The nanobody covered a surface of a bacterial DUF736 domain-containing protein that was built mostly from strands, with a few loop residues alongside. Several glutamates and an arginine lay there among nonpolar isoleucine and proline side chains.

Target sequence: MANIGTFTAQNNGFTGTVRTLTLNVKARFIPCDKSSEHAPDFRIQTLGGYDIGAAWQKISQAERPYLSVTLDDPSFPATLYARLIEEENGKHQLIWSRSKPSA

Starting nanobody: EVQLVESGGGVVQPGGSLRLSCAASGFTISKFELYWYRQAAGIERELIASILISGSSYYVDSVKGRFTISRDNSENTMYLQMNSLRAEDTGLYYCTAKRYPSIYDFNYIISYWGQGTLVTVSS

Co-folded model of the target and the binder:
């Protein structure tokens, strides 16, 4: 697991930066109107409006709310799976894992 | 001494509203994620709402659009506004404050619990 971003809650969503060895982009989590239970709760865009992912509200085994995040782009060799998790200072950290997280 | 005290429970008709309060003492809620749980007779306690340190909130589907959780860090108190109450909302309502010291150990928690306040929805 690795920390690949830091986000702040804003405008009923989140704004921050995704940073890996190959990515350094500012991004926003933008709330979506859910059309079904499987539809994402957020779409994730760069500041220029380019869609790079989606997020779903989940509850952990410890009954902690978090966002399950996918990031994908034609330039990626595979989908990036991550969790957006609040830390004690109120900021949210984007924690990447190699395998798709189970909830 | 650490304490959470719920108040605002009572008897209300279907369609009515109640506002629950949860006052903290012995600690400050500003570094805690705050939760409301409820327990109906013969049923396991269930999480119904939470509010994060950032102010972001979460609700289970059965209360979405009817209940609103909020926090007031300056008064060291959290609230649950319950509107459009139904008979199935009857139960004992608990407030909880939780800290998660590690973002990598997702199951390590420090938690404080209140004693509960009874809500009865009946005609």
């Amino acid at each position: 697991m690795a920390n690949i971003g830091t986000f702040t809650a804003q405008n009923n969503g989140f704004t921050g930066t995704v940073r890996t060895l190959t990515l350094n982009v500012k991004a926003r989590f933008i709330p979506c109107d859910k059309s079904s239970e499987h539809a994402p709760d957020f779409r994730i865009q760069t500041l220029g409006g380019y869609d790079i992912g989606a997020a779903w509200q989940k509850i952990s085994q410890a009954e902690r709310p978090y966002l399950s995040v996918t990031l994908d782009d034609p330039s990626f060799p595979a989908t990036l799976y991550a969790r957006l998790i609040e830390e004690e200072n109120g900021k949210h950290q984007l924690i990447w894992s190699r395998s798709k997280p189970s909830a | 001494e650490v304490q959470l005290v719920e108040s605002g429970g009572g008897v209300v008709q279907p369609g009515g509203s109640l506002r629950l309060s949860c006052a903290a003492s012995g600690f400050t809620i500003s570094k805690f994620e705050l939760y409301w749980y409820r327990q109906a007779a013969g049923i396991e306690r269930e999480l119904i709402a939470s509010i994060l340190i950032s102010g972001s909130s979460y609700y289970v589907d059965s209360v979405k659009g009817r209940f609103t959780i909020s926090r007031d860090n300056s008064e060291n108190t959290m609230y649950l506004q319950m509107n459009s109450l139904r008979a199935e909302d009857t139960g004992l309502y608990y407030c909880t404050a939780k800290r998660y010291p590690s973002i990598y150990d997702f199951n390590y928690i420090i938690s404080y619990w209140g004693q509960g306040t009874l809500v009865t929805v009946s005609s």

The structures and binding effects described here were all predicted by a model, and experiments might show otherwise. Residues were numbered sequentially along each chain, not by an antibody scheme. Each step introduced mutations into the parent sequence, meaning the best binder up to that point, and was judged against it.

## Step 1: S54K, P101N, I103Y

In the binder's CDR2, Ser54 hydrogen-bonded to target Glu86. In CDR3, Pro101 grazed target Glu88, and Ile103 rested against target Glu87, Gln93 and Ile95. The mutations were expected to hurt and were dropped. The model could not place the variant reliably; losing the serine hydroxyl or crowding the isoleucine's site may have contributed.

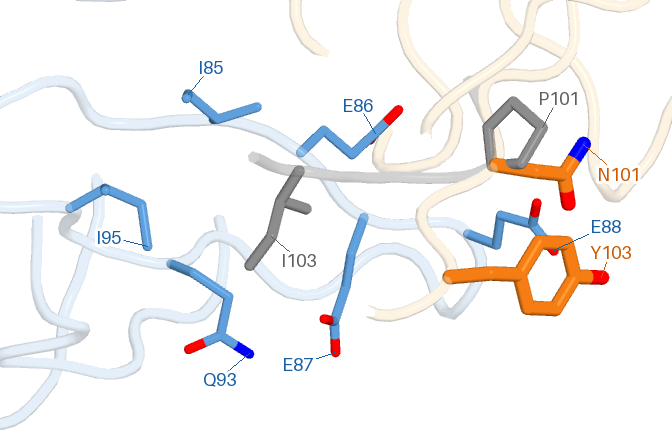
I103Y and P101N overlaid on the parent's pose, with old side chains gray, new ones orange, and target residues, including Glu87, Glu88 and Ile95, blue. These views use one predicted model apiece and draw its polar contacts as dashes; the text goes by what most predictions agree on, which may be fewer bonds.

## Step 2: Y58S, F106L

Tyr58 in CDR2 lay against target Ile59 and Pro65, and Phe106 in CDR3 against target Ser60 and Ile85. This pair was predicted to stabilize the complex and was carried forward. Ser58 made no lasting contact, but in a shifted pose Leu106 met target Arg64, Tyr66, Arg83 and Ile85, its backbone hydrogen-bonding to Ser60. Binder Tyr100 and Ser102 gained hydrogen bonds, while Glu33 lost both its salt bridge to target Arg64 and its proximity to the like-charged Glu86. The smaller side chains perhaps let CDR3 settle closer.

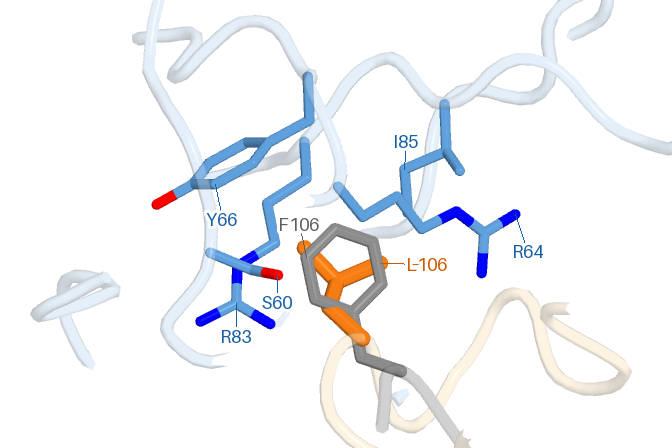
F106L beside target Ser60, Arg64, Tyr66, Arg83 and Ile85.

## Step 3: Y100Q, I103M, L106W

Binder Tyr100 touched target Arg64 and hydrogen-bonded to the Ala62 backbone, while binder Ile103 and Leu106 both met target Ile85. By the model, the variant was far less likely to bind, and it was set aside. No dependable pose emerged. Loss of the tyrosine ring and the bulk of tryptophan were both plausible causes.

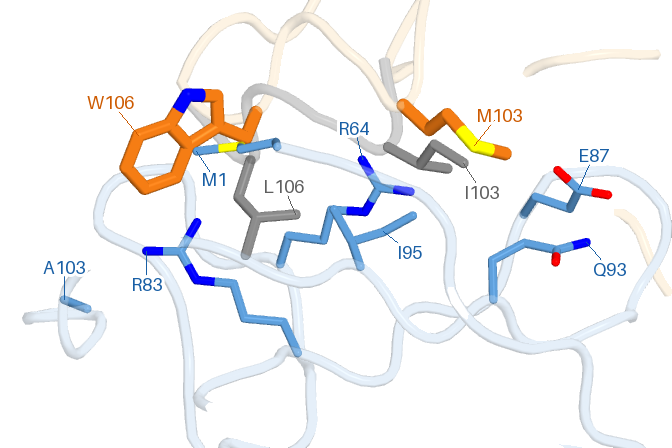
L106W and I103M overlaid on the parent's pose, near target Arg64, Arg83, Glu87 and Ile95.

## Step 4: R99G, L106Y

Arg99 in CDR3 formed a salt bridge with target Glu88, and Leu106 sat among target Arg64, Tyr66, Arg83 and Ile85. Strong destabilization was predicted, so the parent sequence stayed. The pose was uncertain, but glycine could not supply the charge pair and may have loosened the loop.

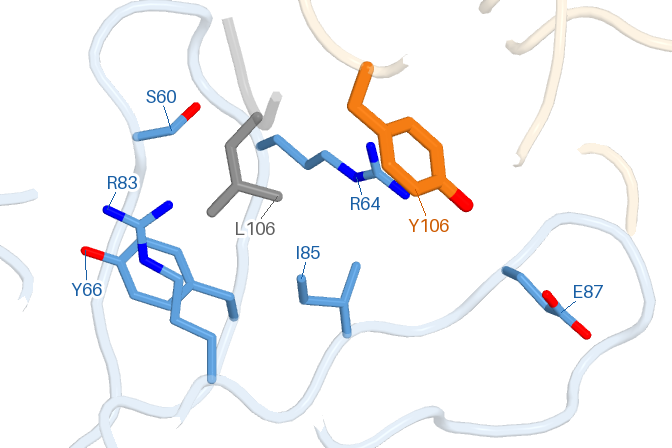
L106Y overlaid on the parent's pose, near target Arg64, Tyr66, Arg83 and Ile85.

## Step 5: K98S, Y104W

Within CDR3, Lys98 only brushed target Glu63, and Tyr104 leaned on target Met1 and Ile95. These mutations were expected to hurt badly and were discarded. With no reliable structure, the reason remained a guess: a positive charge lost near a glutamate, or an oversized ring.

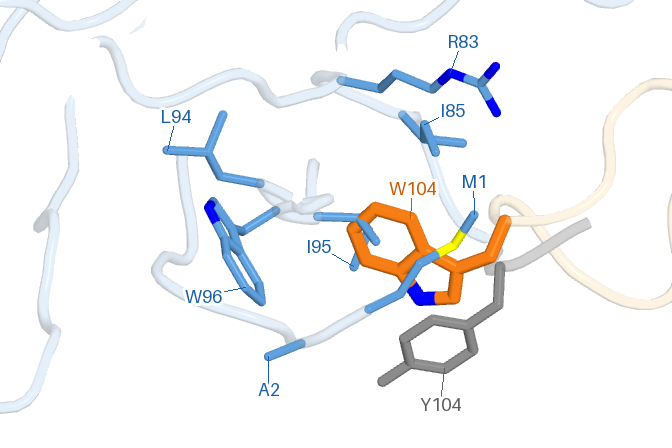
Y104W overlaid on the parent's pose, near target Met1, Ile95 and Trp96.

## Step 6: S57T, K98R, N107D

Ser57 in CDR2 had no steady partner, Lys98 hardly reached target Glu63, and Asn107 in CDR3 hydrogen-bonded to target Ser60 and the backbone of Gln61 and Ala62. The variant was more likely to bind, by the model, and became the parent sequence. Thr57 remained free and Asp107 kept the asparagine's contacts, whereas Arg98 formed a salt bridge with target Glu63. Arginine's longer reach was the likeliest explanation, although it was not tested alone.

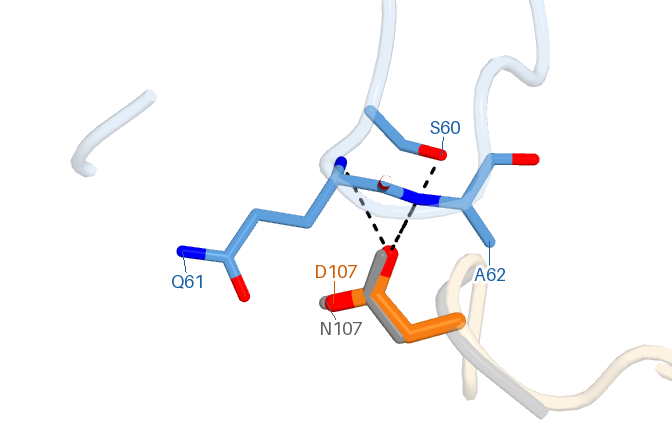
N107D beside target Ser60, Gln61 and Ala62.

## Step 7: S58Y, L106D, D107N

Binder Ser58 lacked a partner, Leu106 occupied the patch around target Tyr66 and Ile85, and Asp107 held target Ser60 through Ala62. The combination was predicted to destabilize the complex and was not kept. As the pose shifted, Tyr58 regained target Ile59 and Pro65, but Asp106 reached only target Ser60 and Ala62, and Asn107 disengaged. Aspartate probably could not replace leucine's nonpolar packing, and binder Glu33 again approached the like charge of target Glu86.

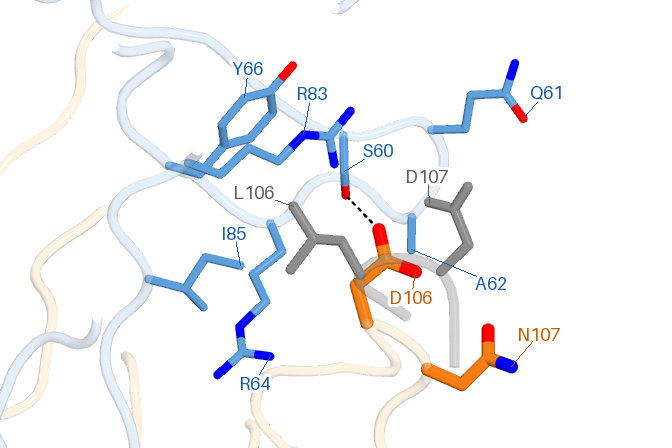
L106D and D107N with target Ser60, Ala62, Tyr66 and Ile85.

## Step 8: I103V, Y104A, L106F

Binder Ile103, Tyr104 and Leu106 together covered a patch that included target Met1, Ile85 and Ile95. The model made binding much less likely, and the parent sequence stood. No trustworthy pose was found; trimming two neighboring side chains may have left this nonpolar surface poorly covered.

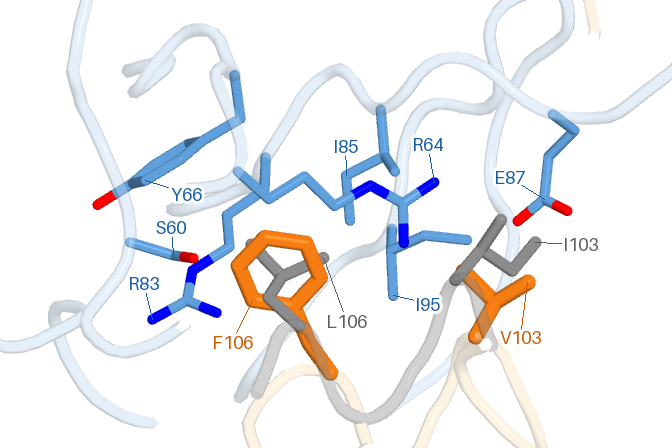
L106F and I103V with target Tyr66, Arg83, Ile85 and Ile95.

## Step 9: R99K, I103V, L106F

Binder Arg99 paired with target Glu88, while Ile103 and Leu106 shared target Ile85. Though chemically conservative, the mutations were expected to hurt greatly and were rejected. The variant could not be placed with confidence. The recurrence of I103V and L106F suggested that side-chain shape mattered here, without singling out either.

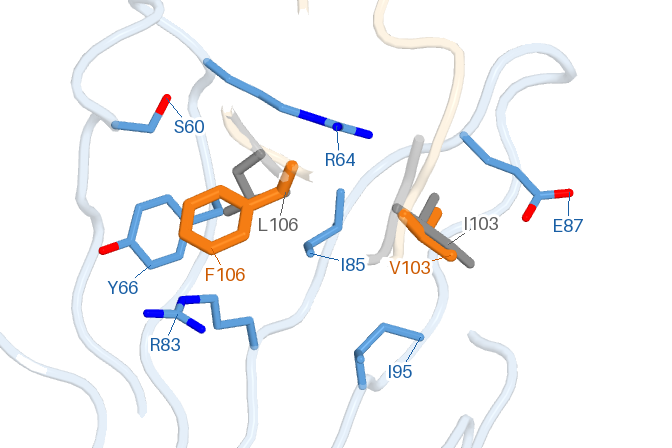
L106F and I103V with target Arg64, Ile85, Glu87 and Ile95.

## Step 10: D105G, L106R

Asp105 in CDR3 skimmed target Arg64, and Leu106 nestled against that arginine and target Arg83. The prediction was a severely destabilized complex, so neither mutation was retained. The pose was unresolved, but a new arginine beside two on the target could have been repelled.

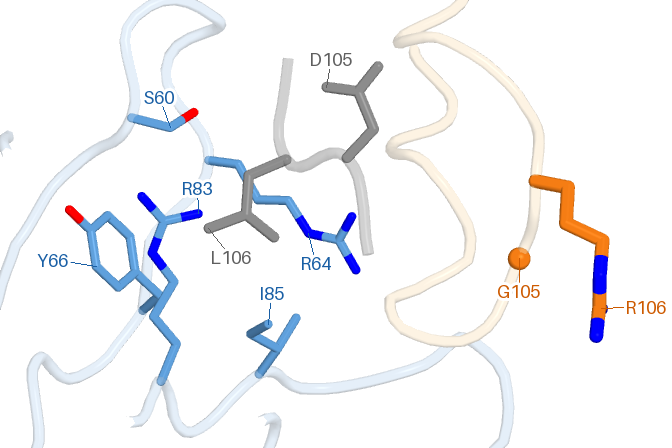
L106R and D105G overlaid on the parent's pose, near target Arg64, Tyr66 and Arg83.

## Step 11: E33I, S58Y, D107N

Neither Glu33 in CDR1 nor Ser58 in CDR2 held a steady contact, while Asp107 hydrogen-bonded to target Ser60 through Ala62. This set was expected to help greatly and gave the new parent sequence.

The pose shifted, placing Ile33 on target Pro65 and Tyr58 on target Gln57 and Ile59. Binder Tyr35 and Tyr37 gained hydrogen bonds to target Glu63, although Asn107 let go and Leu106 lost target Ser60, Tyr66 and Arg83. Because S58Y and D107N had also appeared in the unfavorable step 7, E33I seemed important, probably by replacing an acid near a glutamate-rich surface with a nonpolar partner for proline. No variant isolated it, however.

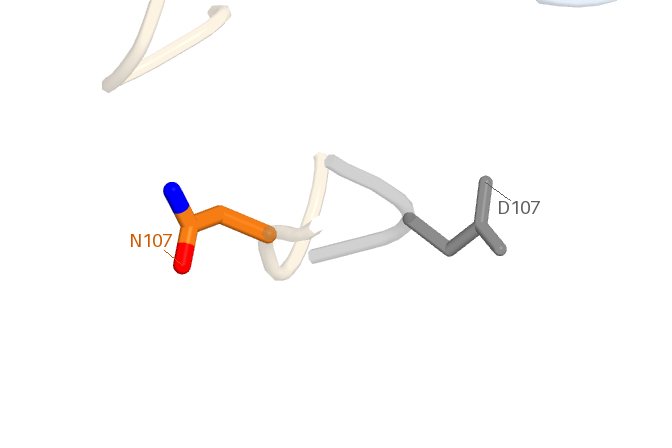
D107N with the old binder overlaid on the new pose, and no target residue near enough to draw.

## Step 12: I33A, L52G

Ile33 in CDR1 and Leu52 in CDR2 both pressed on target Pro65, and the leucine also met target Glu86. Binding became far less likely, by the model, and the variant was dropped. It had no reliable pose, perhaps because both short replacements left the proline uncovered.

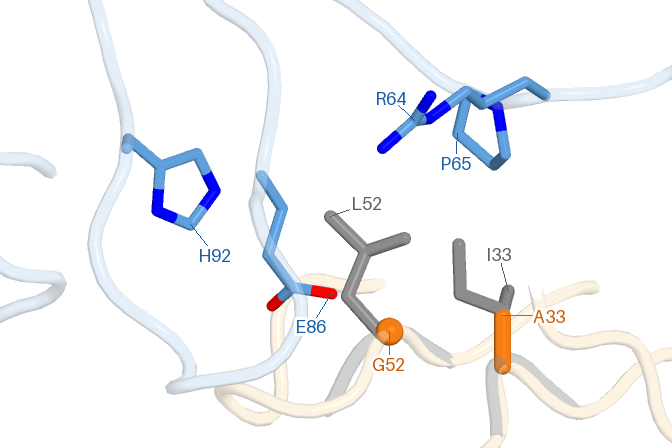
L52G and I33A overlaid on the parent's pose, near target Pro65 and Glu86.

## Step 13: Y58E, Y100F, S102D

Binder Tyr58 lay on target Gln57 and Ile59, Tyr100 hydrogen-bonded to the target backbone from Ala62 to Arg64, and the Ser102 backbone bonded to target Arg64. These mutations were predicted to destabilize the complex sharply and were abandoned. No convincing pose remained. Phenylalanine lacked the hydrogen-bonding hydroxyl, and two added acids may have suited this acidic surface poorly.

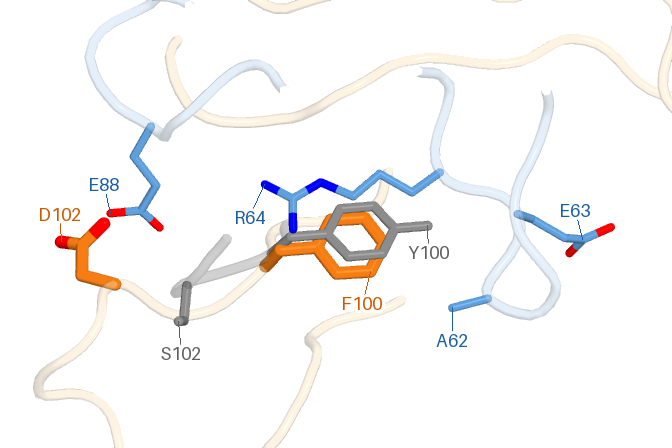
Y100F and S102D overlaid on the parent's pose, near target Ala62, Glu63, Arg64 and Glu88.

## Step 14: Y35W, R98Y, Y100V

All three binder residues engaged target Glu63, Tyr35 and Tyr100 through its backbone and Arg98 through a salt bridge. Replacing them was expected to hurt severely, leaving the parent sequence unchanged. Trp35 kept the backbone bond, but Tyr98 offered a neutral hydrogen bond in place of the charge pair. Val100 contacted target Arg64 and Glu88 without the tyrosine's bonds to the target backbone. A weaker hold around target Glu63 was the probable cause.

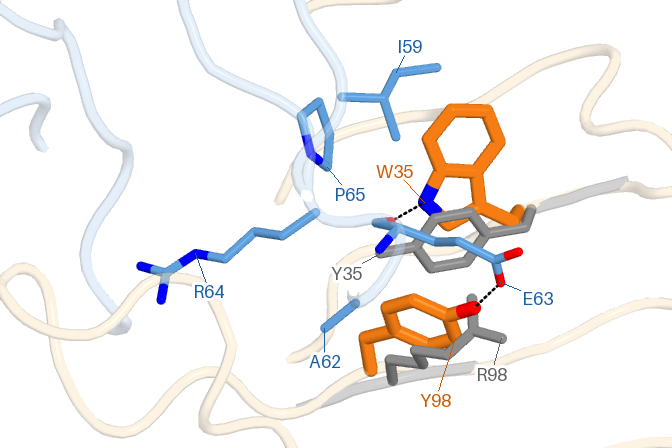
Y35W and R98Y beside target Ile59, Glu63 and Pro65.

## Step 15: I33D, L52G

In the parent sequence, Ile33 and Leu52 covered target Pro65. The model judged this variant much less likely to bind, and it was discarded. Neither new residue kept a contact, the pose moved, and binder Tyr35 and Tyr37 lost their hydrogen bonds to target Glu63. Together with step 12, this suggested that nonpolar packing on the proline positioned the neighboring contacts.

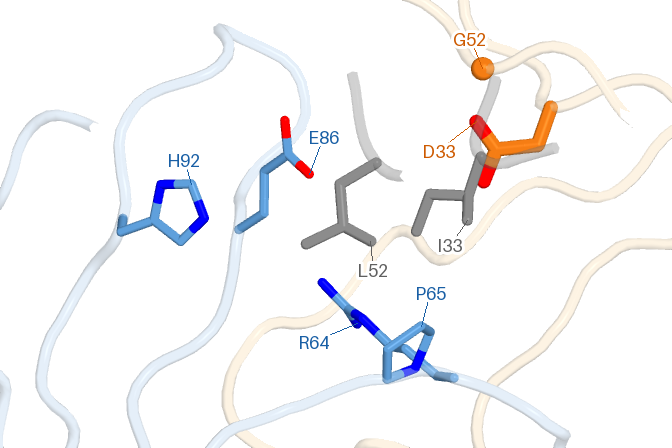
I33D and L52G with target Arg64, Pro65, Glu86 and His92.

## Step 16: L52N, I53V, P101E

Binder Leu52 touched target Pro65 and Glu86, the Ile53 backbone bonded to that glutamate, and Pro101 grazed target Glu88. A large destabilization was predicted, and the parent sequence was retained. Asn52 and Glu101 made only glancing contacts, while Val53 bonded to the backbone of target Glu88 instead. Binder Ile33 and Tyr35 also left target Pro65, again suggesting a cost to uncovering it.

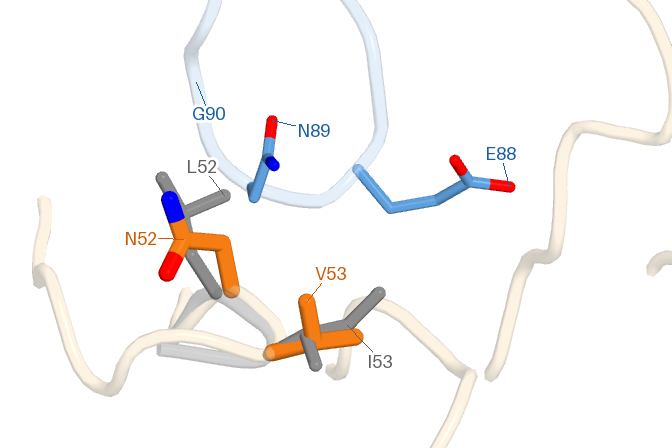
I53V and L52N with the old binder overlaid on the new pose, near target Glu88, Asn89 and Gly90.

## Step 17: Y35L, Y58K, Y104F

Binder Tyr35 contacted target Glu63 and Pro65, Tyr58 met target Gln57 and Ile59, and Tyr104 touched target Met1. Exchanging the three tyrosines was expected to hurt considerably, so they stayed. The model settled on no pose, and the loss could not be traced to any one ring or hydroxyl.

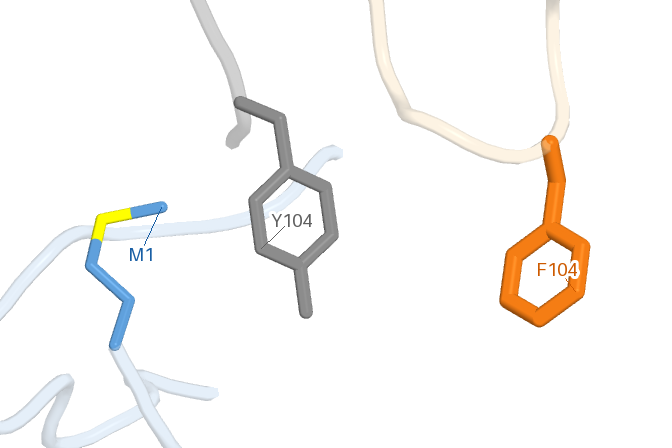
Y104F overlaid on the parent's pose, beside target Met1.

## Step 18: P101L, I103V

Binder Pro101 lay at the edge of target Glu88, and Ile103 fitted against target Ile85, Glu87, Gln93 and Ile95. By the model, this pair made binding far less likely, and it was not adopted. Leu101 remained marginal, and Val103 lost only target Gln93. Elsewhere, binder Leu47 and Thr57 lost contacts while Arg98 and Leu106 gained some. These mixed changes did not explain so large an effect.

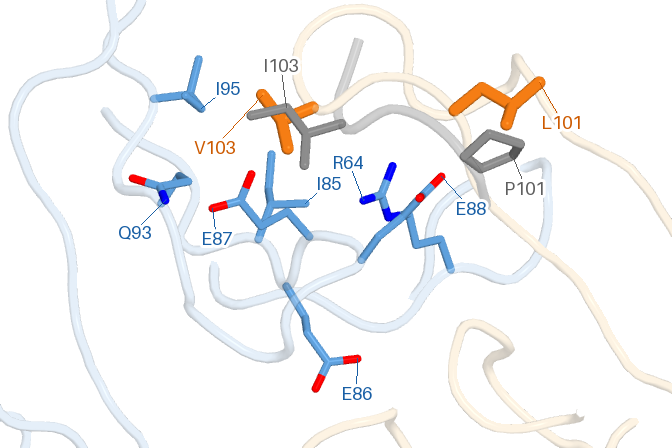
I103V and P101L with target Ile85, Glu87, Glu88, Gln93 and Ile95.

## What the predictions favored

The best design came from step 11 and was predicted to be far more likely to bind than the start. It carried E33I, S57T, K98R and F106L, with positions 58 and 107 restored to their starting residues.

Final nanobody: EVQLVESGGGVVQPGGSLRLSCAASGFTISKFILYWYRQAAGIERELIASILISGSTYYVDSVKGRFTISRDNSENTMYLQMNSLRAEDTGLYYCTARRYPSIYDLNYIISYWGQGTLVTVSS

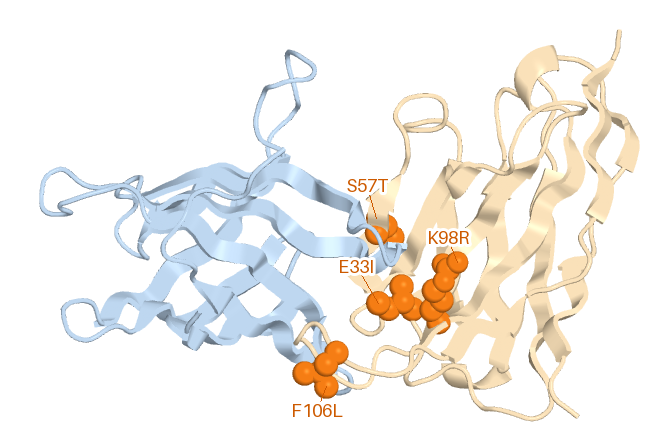
The final complex, with the target pale blue, the binder pale orange, and side chains that differ from the start as orange spheres.

Since mutations always came in groups, preferences at single positions remained inferences. The predictions favored sizable nonpolar side chains at binder positions 33 and 52 over target Pro65, tyrosine at 58 against target Ile59 once Ile33 was present, and Ile103 and Tyr104 on the target patch formed by Ile85, Ile95 and Met1. Every variant that replaced binder Leu106 fared worse, although its contacts depended on the pose.

Around this packing, they favored binder Arg98 and Arg99 opposite target Glu63 and Glu88, and hydroxyl-bearing residues for hydrogen bonds: Tyr35, framework Tyr37 and Tyr100 around target Glu63, and Ser54 at target Glu86. They disfavored combinations that put an acid at binder position 33, shrank the cover over the target's proline, removed the salt bridges, reshaped Ile103, or placed a charged or aromatic side chain at 106.